Substitutions in a nanobody against a STAS/SEC14 domain-containing protein

The target is a STAS/SEC14 domain-containing protein from Bacillota.

Target sequence: MVKYQGKNSNYQLNVDKVKKVFHAQASGFFSEEDGASFLKDYDAITKTFPSKDYALVIDAAELKPSSPAVANMLGTLLQRYMEVPFKSRFLVTQGNIVTISQFKRLGKEIPGWTESVQYVDNFDDALKGI

Starting nanobody, numbered sequentially along the chain: QVKLQESGGGLVQPGGSLRLSCASSVPISNMVKMGWYRQAPGKQRELVAGIFDDGFKFYADSVKGRFTISRDDAKNTVFLQMNSLTTEDTAVYYCNAVSVARGSPREYWGQGTQVTVSS

Predicted complex (target, then binder):
């Protein structure tokens, strides 16, 4: 498990070997430093388990709108979510229309995003779809 | 000290239209998101419509096809065109703006404008 606390943000990366879930949770307003830290931690942790057997659960319902620079980093992250060969991919939104819209806006330029990422209301709904 | 001032609210009959305006005391080109929220008596504030700094627009399902958000950077103003109004649209409407300058994120709210849809 990786935990990070920024000035206005936090994130957590967790590998659940029992449920075979990689849970990426992010909240708040990310700075460029926070985004760079997330990308580095994501790249490192995804090399530590057999991702093709795991579901990716992106938990971003509390992620706030980003500056243009951080939005570019989020776009890079979405590409990396698609490049790691996860078994399945879920986005937890909690019905947050701003969150849904941000990820749709960024994801439309990422090959495979719209077809493979399932938007769900909560973490339990993602678990049911595994 | 960013100030957001809403205008254009009022009383309108069902099926009618209103256009809300939100004037900003600072350039809206500096905002990463602007939008409109509403709050009816006894209910939580809910998103109505938003627009990101690149012009991407989004709407609550309850208003899709009836409401249109737009922005005019030269006038420092965001608009909400509201058509086909129903009594369920009665609420105080708030302008919202988000700035993310140098790691100092700020969220700004207007004082609100009343929209009442009644016969």
């Amino acid at each position: 498990m990786v935990k990070y606390q920024g000035k206005n943000s936090n994130y957590q990366l967790n590998v659940d070997k029992v449920k075979k879930v990689f849970h990426a949770q992010a909240s708040g307003f990310f700075s460029e430093e926070d985004g760079a830290s997330f990308l580095k931690d994501y790249d490192a942790i995804t090399k530590t388990f057999p991702s093709k057997d795991y579901a990716l659960v992106i938990d971003a319902a509390e992620l706030k709108p980003s500056s243009p620079a951080v939005a570019n980093m989020l776009g890079t992250l979405l590409q990396r979510y698609m490049e790691v060969p996860f078994k399945s991919r879920f986005l937890v939104t909690q019905g947050n229309i701003v969150t849904i819209s941000q990820f749709k806006r960024l994801g439309k330029e990422i090959p495979g995003w719209t077809e493979s990422v399932q938007y769900v209301d909560n973490f339990d709904d993602a678990l049911k779809g595994i | 000290q960013v100030k957001l001032q809403e205008s254009g609210g009022g009383l309108v009959q069902p099926g009618g239209s209103l256009r809300l305006s939100c004037a900003s005391s600072v350039p809206i080109s500096n905002m990463v998101k602007m939008g409109w929220y509403r709050q009816a008596p006894g209910k939580q504030r809910e998103l109505v419509a938003g627009i990101f700094d690149d012009g991407f627009k989004f709407y609550a399902d309850s208003v899709k096809g009836r409401f249109t958000i737009s922005r005019d950077d030269a006038k420092n103003t965001v608009f909400l065109q509201m058509n086909s109004l129903t009594t369920e649209d009665t609420a105080v409407y708030y302008c919202n703006a988000v700035s993310v300058a140098r790691g100092s994120p700020r969220e700004y709210w207007g004082q609100g404008t009343q929209v009442t849809v009644s016969s």

All structures and binding outcomes described here come from computational prediction, not from measurement.

The first design makes the substitutions K33->L, F52->G and G103->R in the nanobody. It is predicted to bind much more weakly than the starting design, which remains the current lead. In the lead, F52 of CDR2 lies against the target's helical residues V98, S101, Q102 and R105, while K33 of CDR1 rests on target P65. The variant has no reliable modelled pose. Glycine removes a broadly contacting ring, a plausible cause, although the other substitutions may contribute.

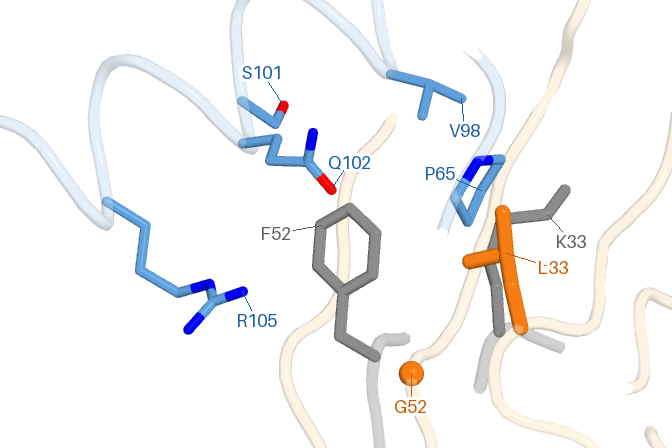
F52->G and K33->L near target P65, V98, S101, Q102 and R105, with old side chains in gray, new ones in orange and target residues in blue. These views use one predicted model apiece and draw its polar contacts as dashes; some don't hold up in repeat predictions, and the text doesn't count them.

The next design combines F52->R, Y59->E and G103->P. Predicted binding is far weaker, and the lead stands. Nanobody Y59 and G103 only graze the target, at I97 and N8 respectively, so suspicion falls on position 52. With no dependable pose, the reason is an inference: arginine would replace an aromatic ring with a positive charge beside target R105.

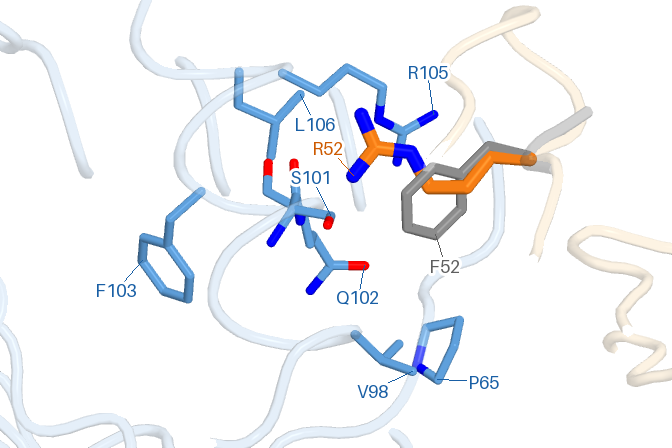
F52->R, overlaid on the lead's pose, near target V98, S101, Q102 and R105.

Two CDR2 substitutions follow, F52->W and F56->Y. This design is predicted to bind more tightly and becomes the current lead. W52 keeps the contacts with target V98, Q102 and R105, reaches P65 and forms a hydrogen bond to S101. Tryptophan offers both a broader ring and an NH donor, which seems to suit this partly polar surface. Y56 lies against target S101 and R105, as phenylalanine did. Elsewhere, nanobody K33 gains target V98 and nanobody V98 gains target P65, while V32 loses its packing on target S66 and D53 its salt bridge to R105. The new contacts point to W52, but neither substitution is tested alone.

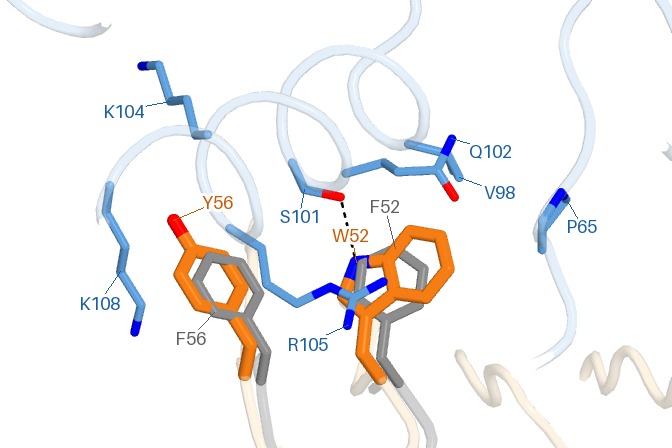
F52->W and F56->Y with target P65, V98, S101, Q102 and R105.

With V32->P, Y56->N, F58->L and V98->E, predicted affinity decreases sharply, and none is kept. The model cannot place this variant with confidence. In the lead, F58 covers target I97, V98 and S101, next to where Y56 lies, and the nanobody's own V98, in CDR3, meets target F29 and P65. Removing two rings and putting a charge against nonpolar residues could each be costly, as could a proline in CDR1.

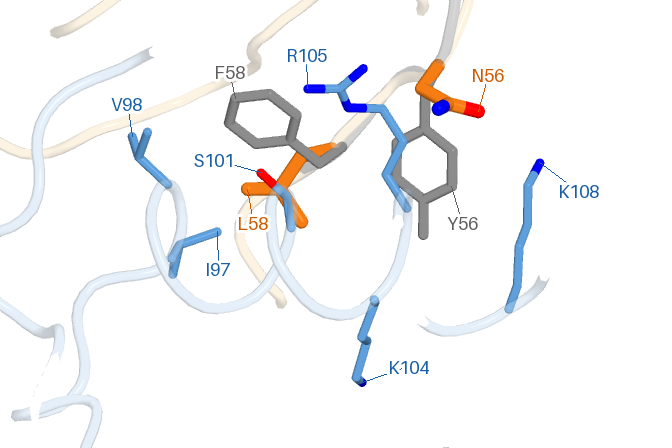
F58->L and Y56->N, overlaid on the lead's pose, near target I97, V98, S101 and R105.

Another design introduces M31->F, K57->T and G103->D. Predicted binding is stronger, and all three pass into the current lead. Neither position 31 in CDR1 nor position 57 in CDR2 makes a steady target contact, before or after. D103 in CDR3 just brushes target K7 and N8. An acid near a lysine may be favorable, but such faint contacts do not explain the gain.

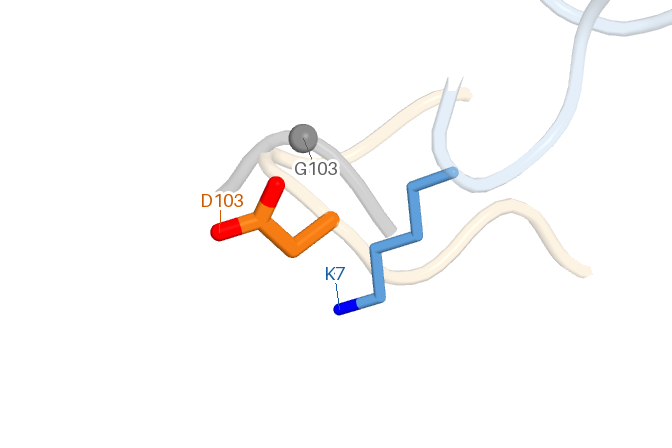
G103->D beside target K7.

The combination F58->T, Y59->T, D103->E and P105->R is expected to hurt greatly, so the lead is retained. No convincing pose emerges. Threonine would cover much less of target I97 and V98 than F58 does. In CDR3, arginine would replace a proline that sits against target N8 and F29, bringing a positive charge near K64. Either change could account for the result.

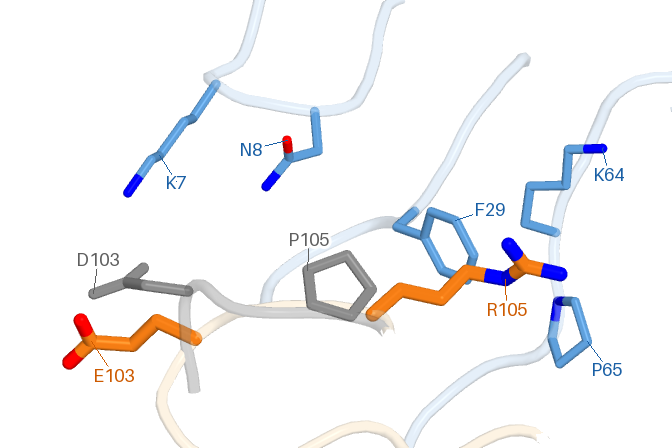
D103->E and P105->R, overlaid on the lead's pose, near target K7, N8, F29 and K64.

The substitutions D54->W, Y56->P and F58->H all fall in CDR2. The design is predicted to bind far more weakly and is set aside. In the lead, D54 forms a salt bridge with target R105, and Y56 lies along S101, R105 and K108. The variant's placement is uncertain, but it gives up the acid, exchanges tyrosine for a backbone-restricting proline and offers a more polar ring to target I97 and V98. These changes probably weaken the fit to the helix.

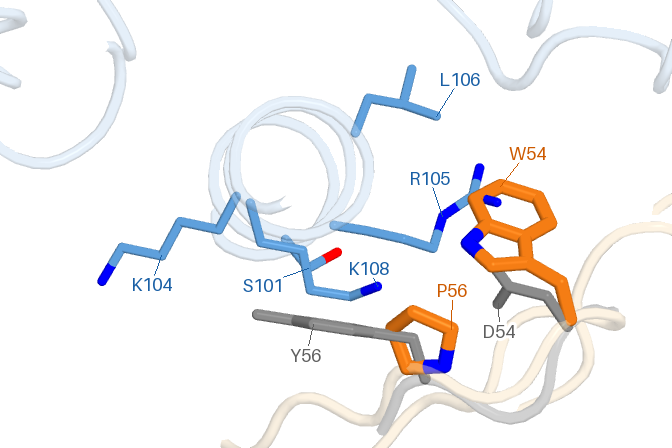
D54->W and Y56->P, overlaid on the lead's pose, near target S101, R105 and K108.

Next come Y56->W and Y59->I. Predicted affinity decreases greatly, leaving the lead in place. W56 still meets target R105 and K108 but no longer S101, and I59 loses the light touch that tyrosine had on target I97. These modest changes do not fully explain so large a drop. The bulkier ring may sit less well at 56, or Y59 may help to support the nanobody's own structure.

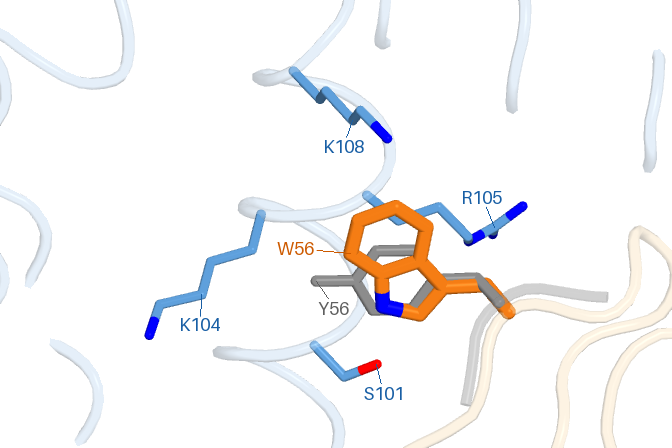
Y56->W with target S101, K104, R105 and K108.

A design carrying D54->W, Y56->E and F58->L is also predicted to bind much more weakly than the current lead, and is dropped. It yields no trustworthy pose. Glutamate at 56 might seem a good partner for target R105 and K108, yet it does not make up for the combined loss of the D54 salt bridge and the rings at 56 and 58. A nearby negative charge appears insufficient on its own.

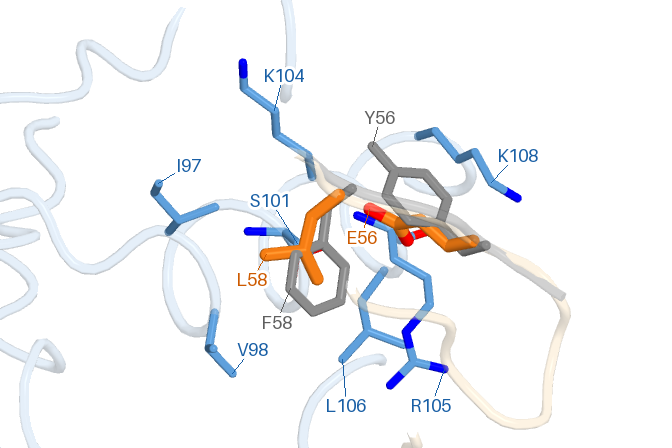
Y56->E and F58->L, overlaid on the lead's pose, near target I97, V98, S101, R105 and K108.

The following design makes V32->I in CDR1, with S104->E and P105->L in CDR3. Predicted affinity increases, and it becomes the current lead. V32 only skimmed the target loop from P65 to P68, whereas the longer I32 settles against both prolines. L105 keeps target F29 and exchanges N8 for K64, and E104 makes a faint contact with F29. Nanobody V98 loses its contact with target P65. Better nonpolar packing at 32 and 105 is a reasonable explanation, though their shares cannot be separated.

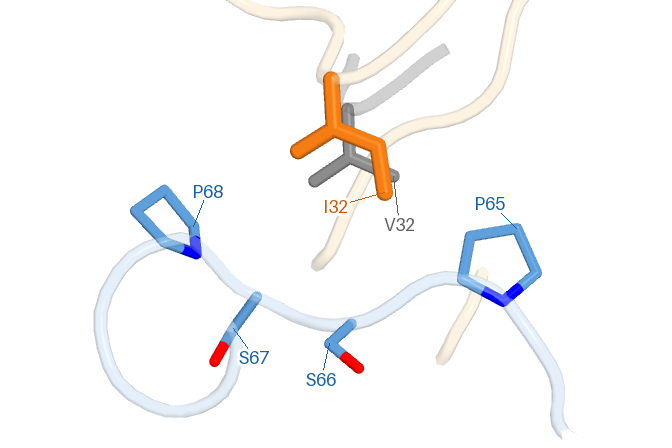
V32->I with target P65, S66, S67 and P68.

For I32->L, Y59->H and L105->E, predicted binding is weaker, and the lead is unchanged. L32 holds target P65 but loses P68, suggesting that side-chain branching matters here. H59 grazes target I97 just as tyrosine did. E105 forms a salt bridge with target K64 but gives up the packing on F29. The new charge pair, probably exposed to water, does not appear to repay the lost nonpolar contacts.

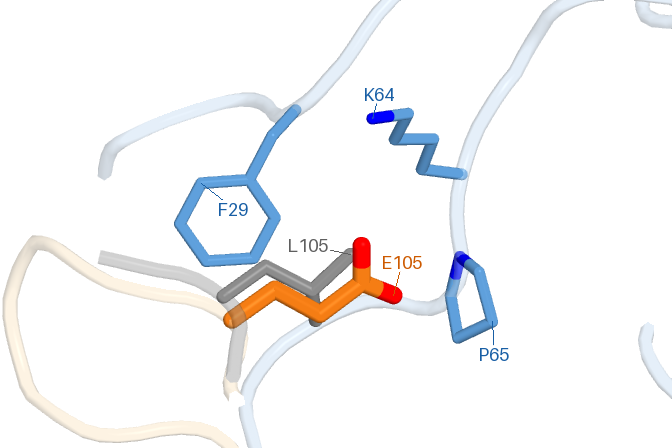
L105->E with target F29, K64 and P65.

The set D53->Q, S99->L and D103->S is expected to hurt considerably and is not carried forward. In the current lead, D53 once again forms a salt bridge with target R105, D103 lightly touches target N8, F29 and S31, and S99 has no steady contact. The variant's pose is unresolved. It loses two acidic groups, and leucine at 99 might alter the shape of CDR3, but the contacts do not identify the cause.

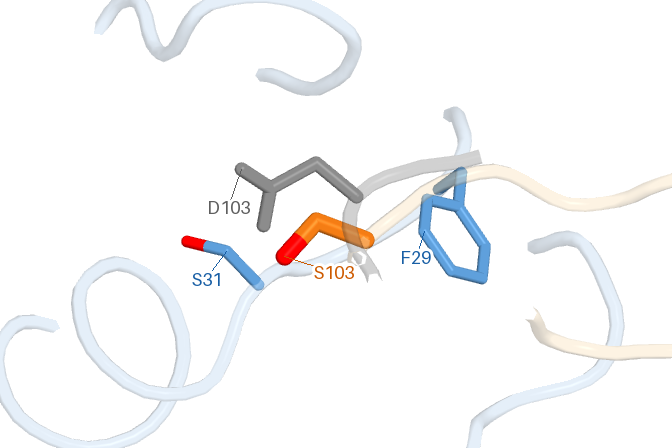
D103->S, overlaid on the lead's pose, near target F29 and S31.

With I32->T and Y56->S, the nanobody is predicted to bind far more weakly, so the lead stays. Both substitutions put a smaller, hydroxyl-bearing side chain in place of one that packs. I32 covers target P65 and P68, and Y56 now spans target S101, K104, R105 and K108. Although the model finds no secure pose, serine is presumably too short to lie along those long basic side chains.

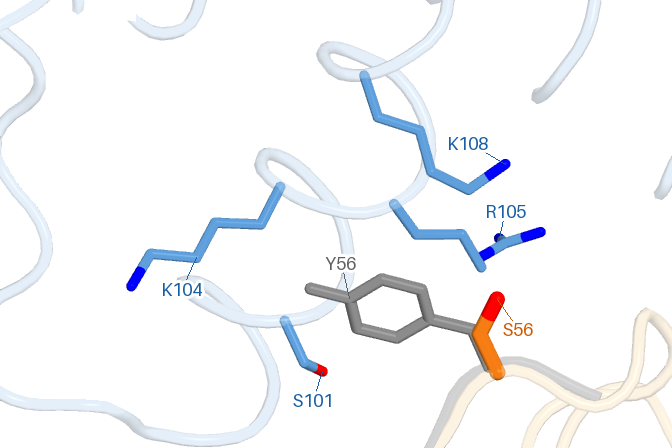
Y56->S, overlaid on the lead's pose, near target S101, K104, R105 and K108.

The pair D54->E and D103->N is chemically conservative. Predicted affinity decreases steeply, and neither is adopted. D54 both rests against target R105 and pairs with its charge, while D103 is peripheral. Glutamate preserves the charge but adds a methylene group, which may spoil the geometry of the salt bridge or the CDR2 turn. This is tentative, since the variant has no reliable pose and position 103 also changes.

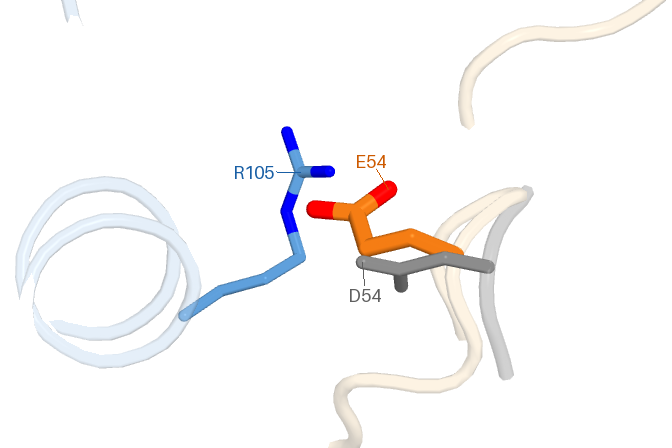
D54->E, overlaid on the lead's pose, beside target R105.

A further design combines N30->R, K33->N, D53->Q and V98->L. It is predicted to bind more tightly and becomes the current lead. Nanobody V98 no longer had a steady contact, and the longer L98 reaches target P65, possibly accounting for some of the gain. R30 makes no steady contact, and N33 only brushes target V98, where lysine had packed. Q53 gives up the salt bridge with target R105 and grazes P68. In addition, I32 loses target P65 and Y56 loses S101. The D53 salt bridge thus seems dispensable, at least in this combination, where D54 still pairs with R105.

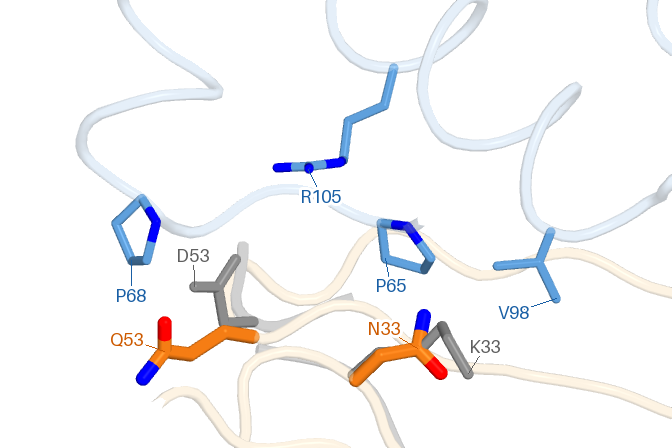
K33->N and D53->Q with target P65, P68, V98 and R105.

The CDR3 substitutions A101->R and D103->S leave predicted binding about the same, and the lead is kept. Position 101 makes no steady contact with either side chain, and S103 still skims target N8 and F29 while losing S31. Position 103 therefore appears not to need an acid. Since D53->Q and D103->S have each now been tolerated, S99->L becomes the main suspect in the earlier design containing all three, though the surrounding sequences differ.

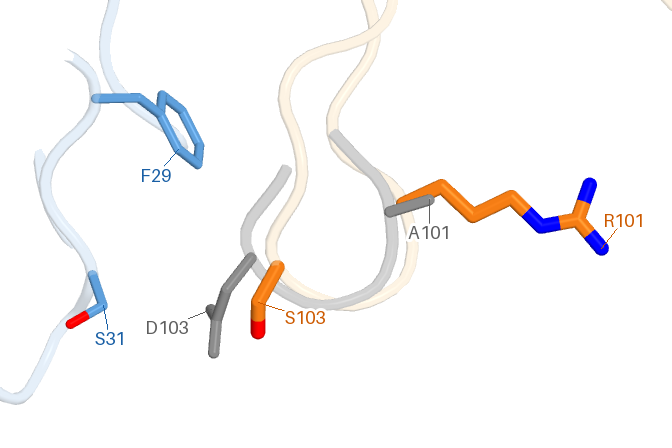
D103->S and A101->R near target F29 and S31.

The best design overall is the lead that acquired N30->R, K33->N, D53->Q and V98->L. It has a confidently modelled interface and is predicted to bind much more tightly than the starting nanobody.

Final sequence: QVKLQESGGGLVQPGGSLRLSCASSVPISRFINMGWYRQAPGKQRELVAGIWQDGYTFYADSVKGRFTISRDDAKNTVFLQMNSLTTEDTAVYYCNALSVARDELREYWGQGTQVTVSS

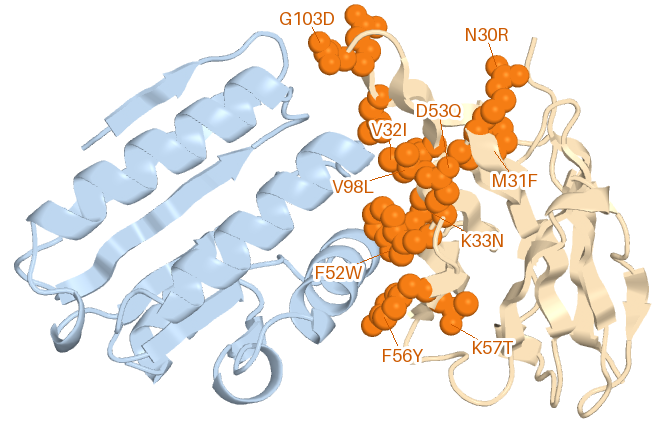
The whole final complex, with the target in pale blue, the nanobody in pale orange and side chains that differ from the start as orange spheres.

Against the target helix running through I97 to K108, the predictions favor aromatic side chains and one well-placed acid. Nanobody W52 spans target P65, V98, Q102 and R105 and hydrogen bonds to S101. Y56 lies along target K104, R105 and K108, and D54 forms the salt bridge with R105. F58, together with framework L47, covers target I97 and V98.

Around the target's loops, the predictions favor aliphatic side chains: I32 on P68, L98 on P65, V100 on F29 and S67, and L105 on F29 and K64. Nanobody positions 53, 101 and 103 appear more tolerant. The predictions disfavor designs that remove the ring at 52, 56 or 58, enlarge Y56 to tryptophan, replace D54 even with glutamate, or put a charge at 98 or 105. Because every design changes several residues, these preferences are inferences from combinations.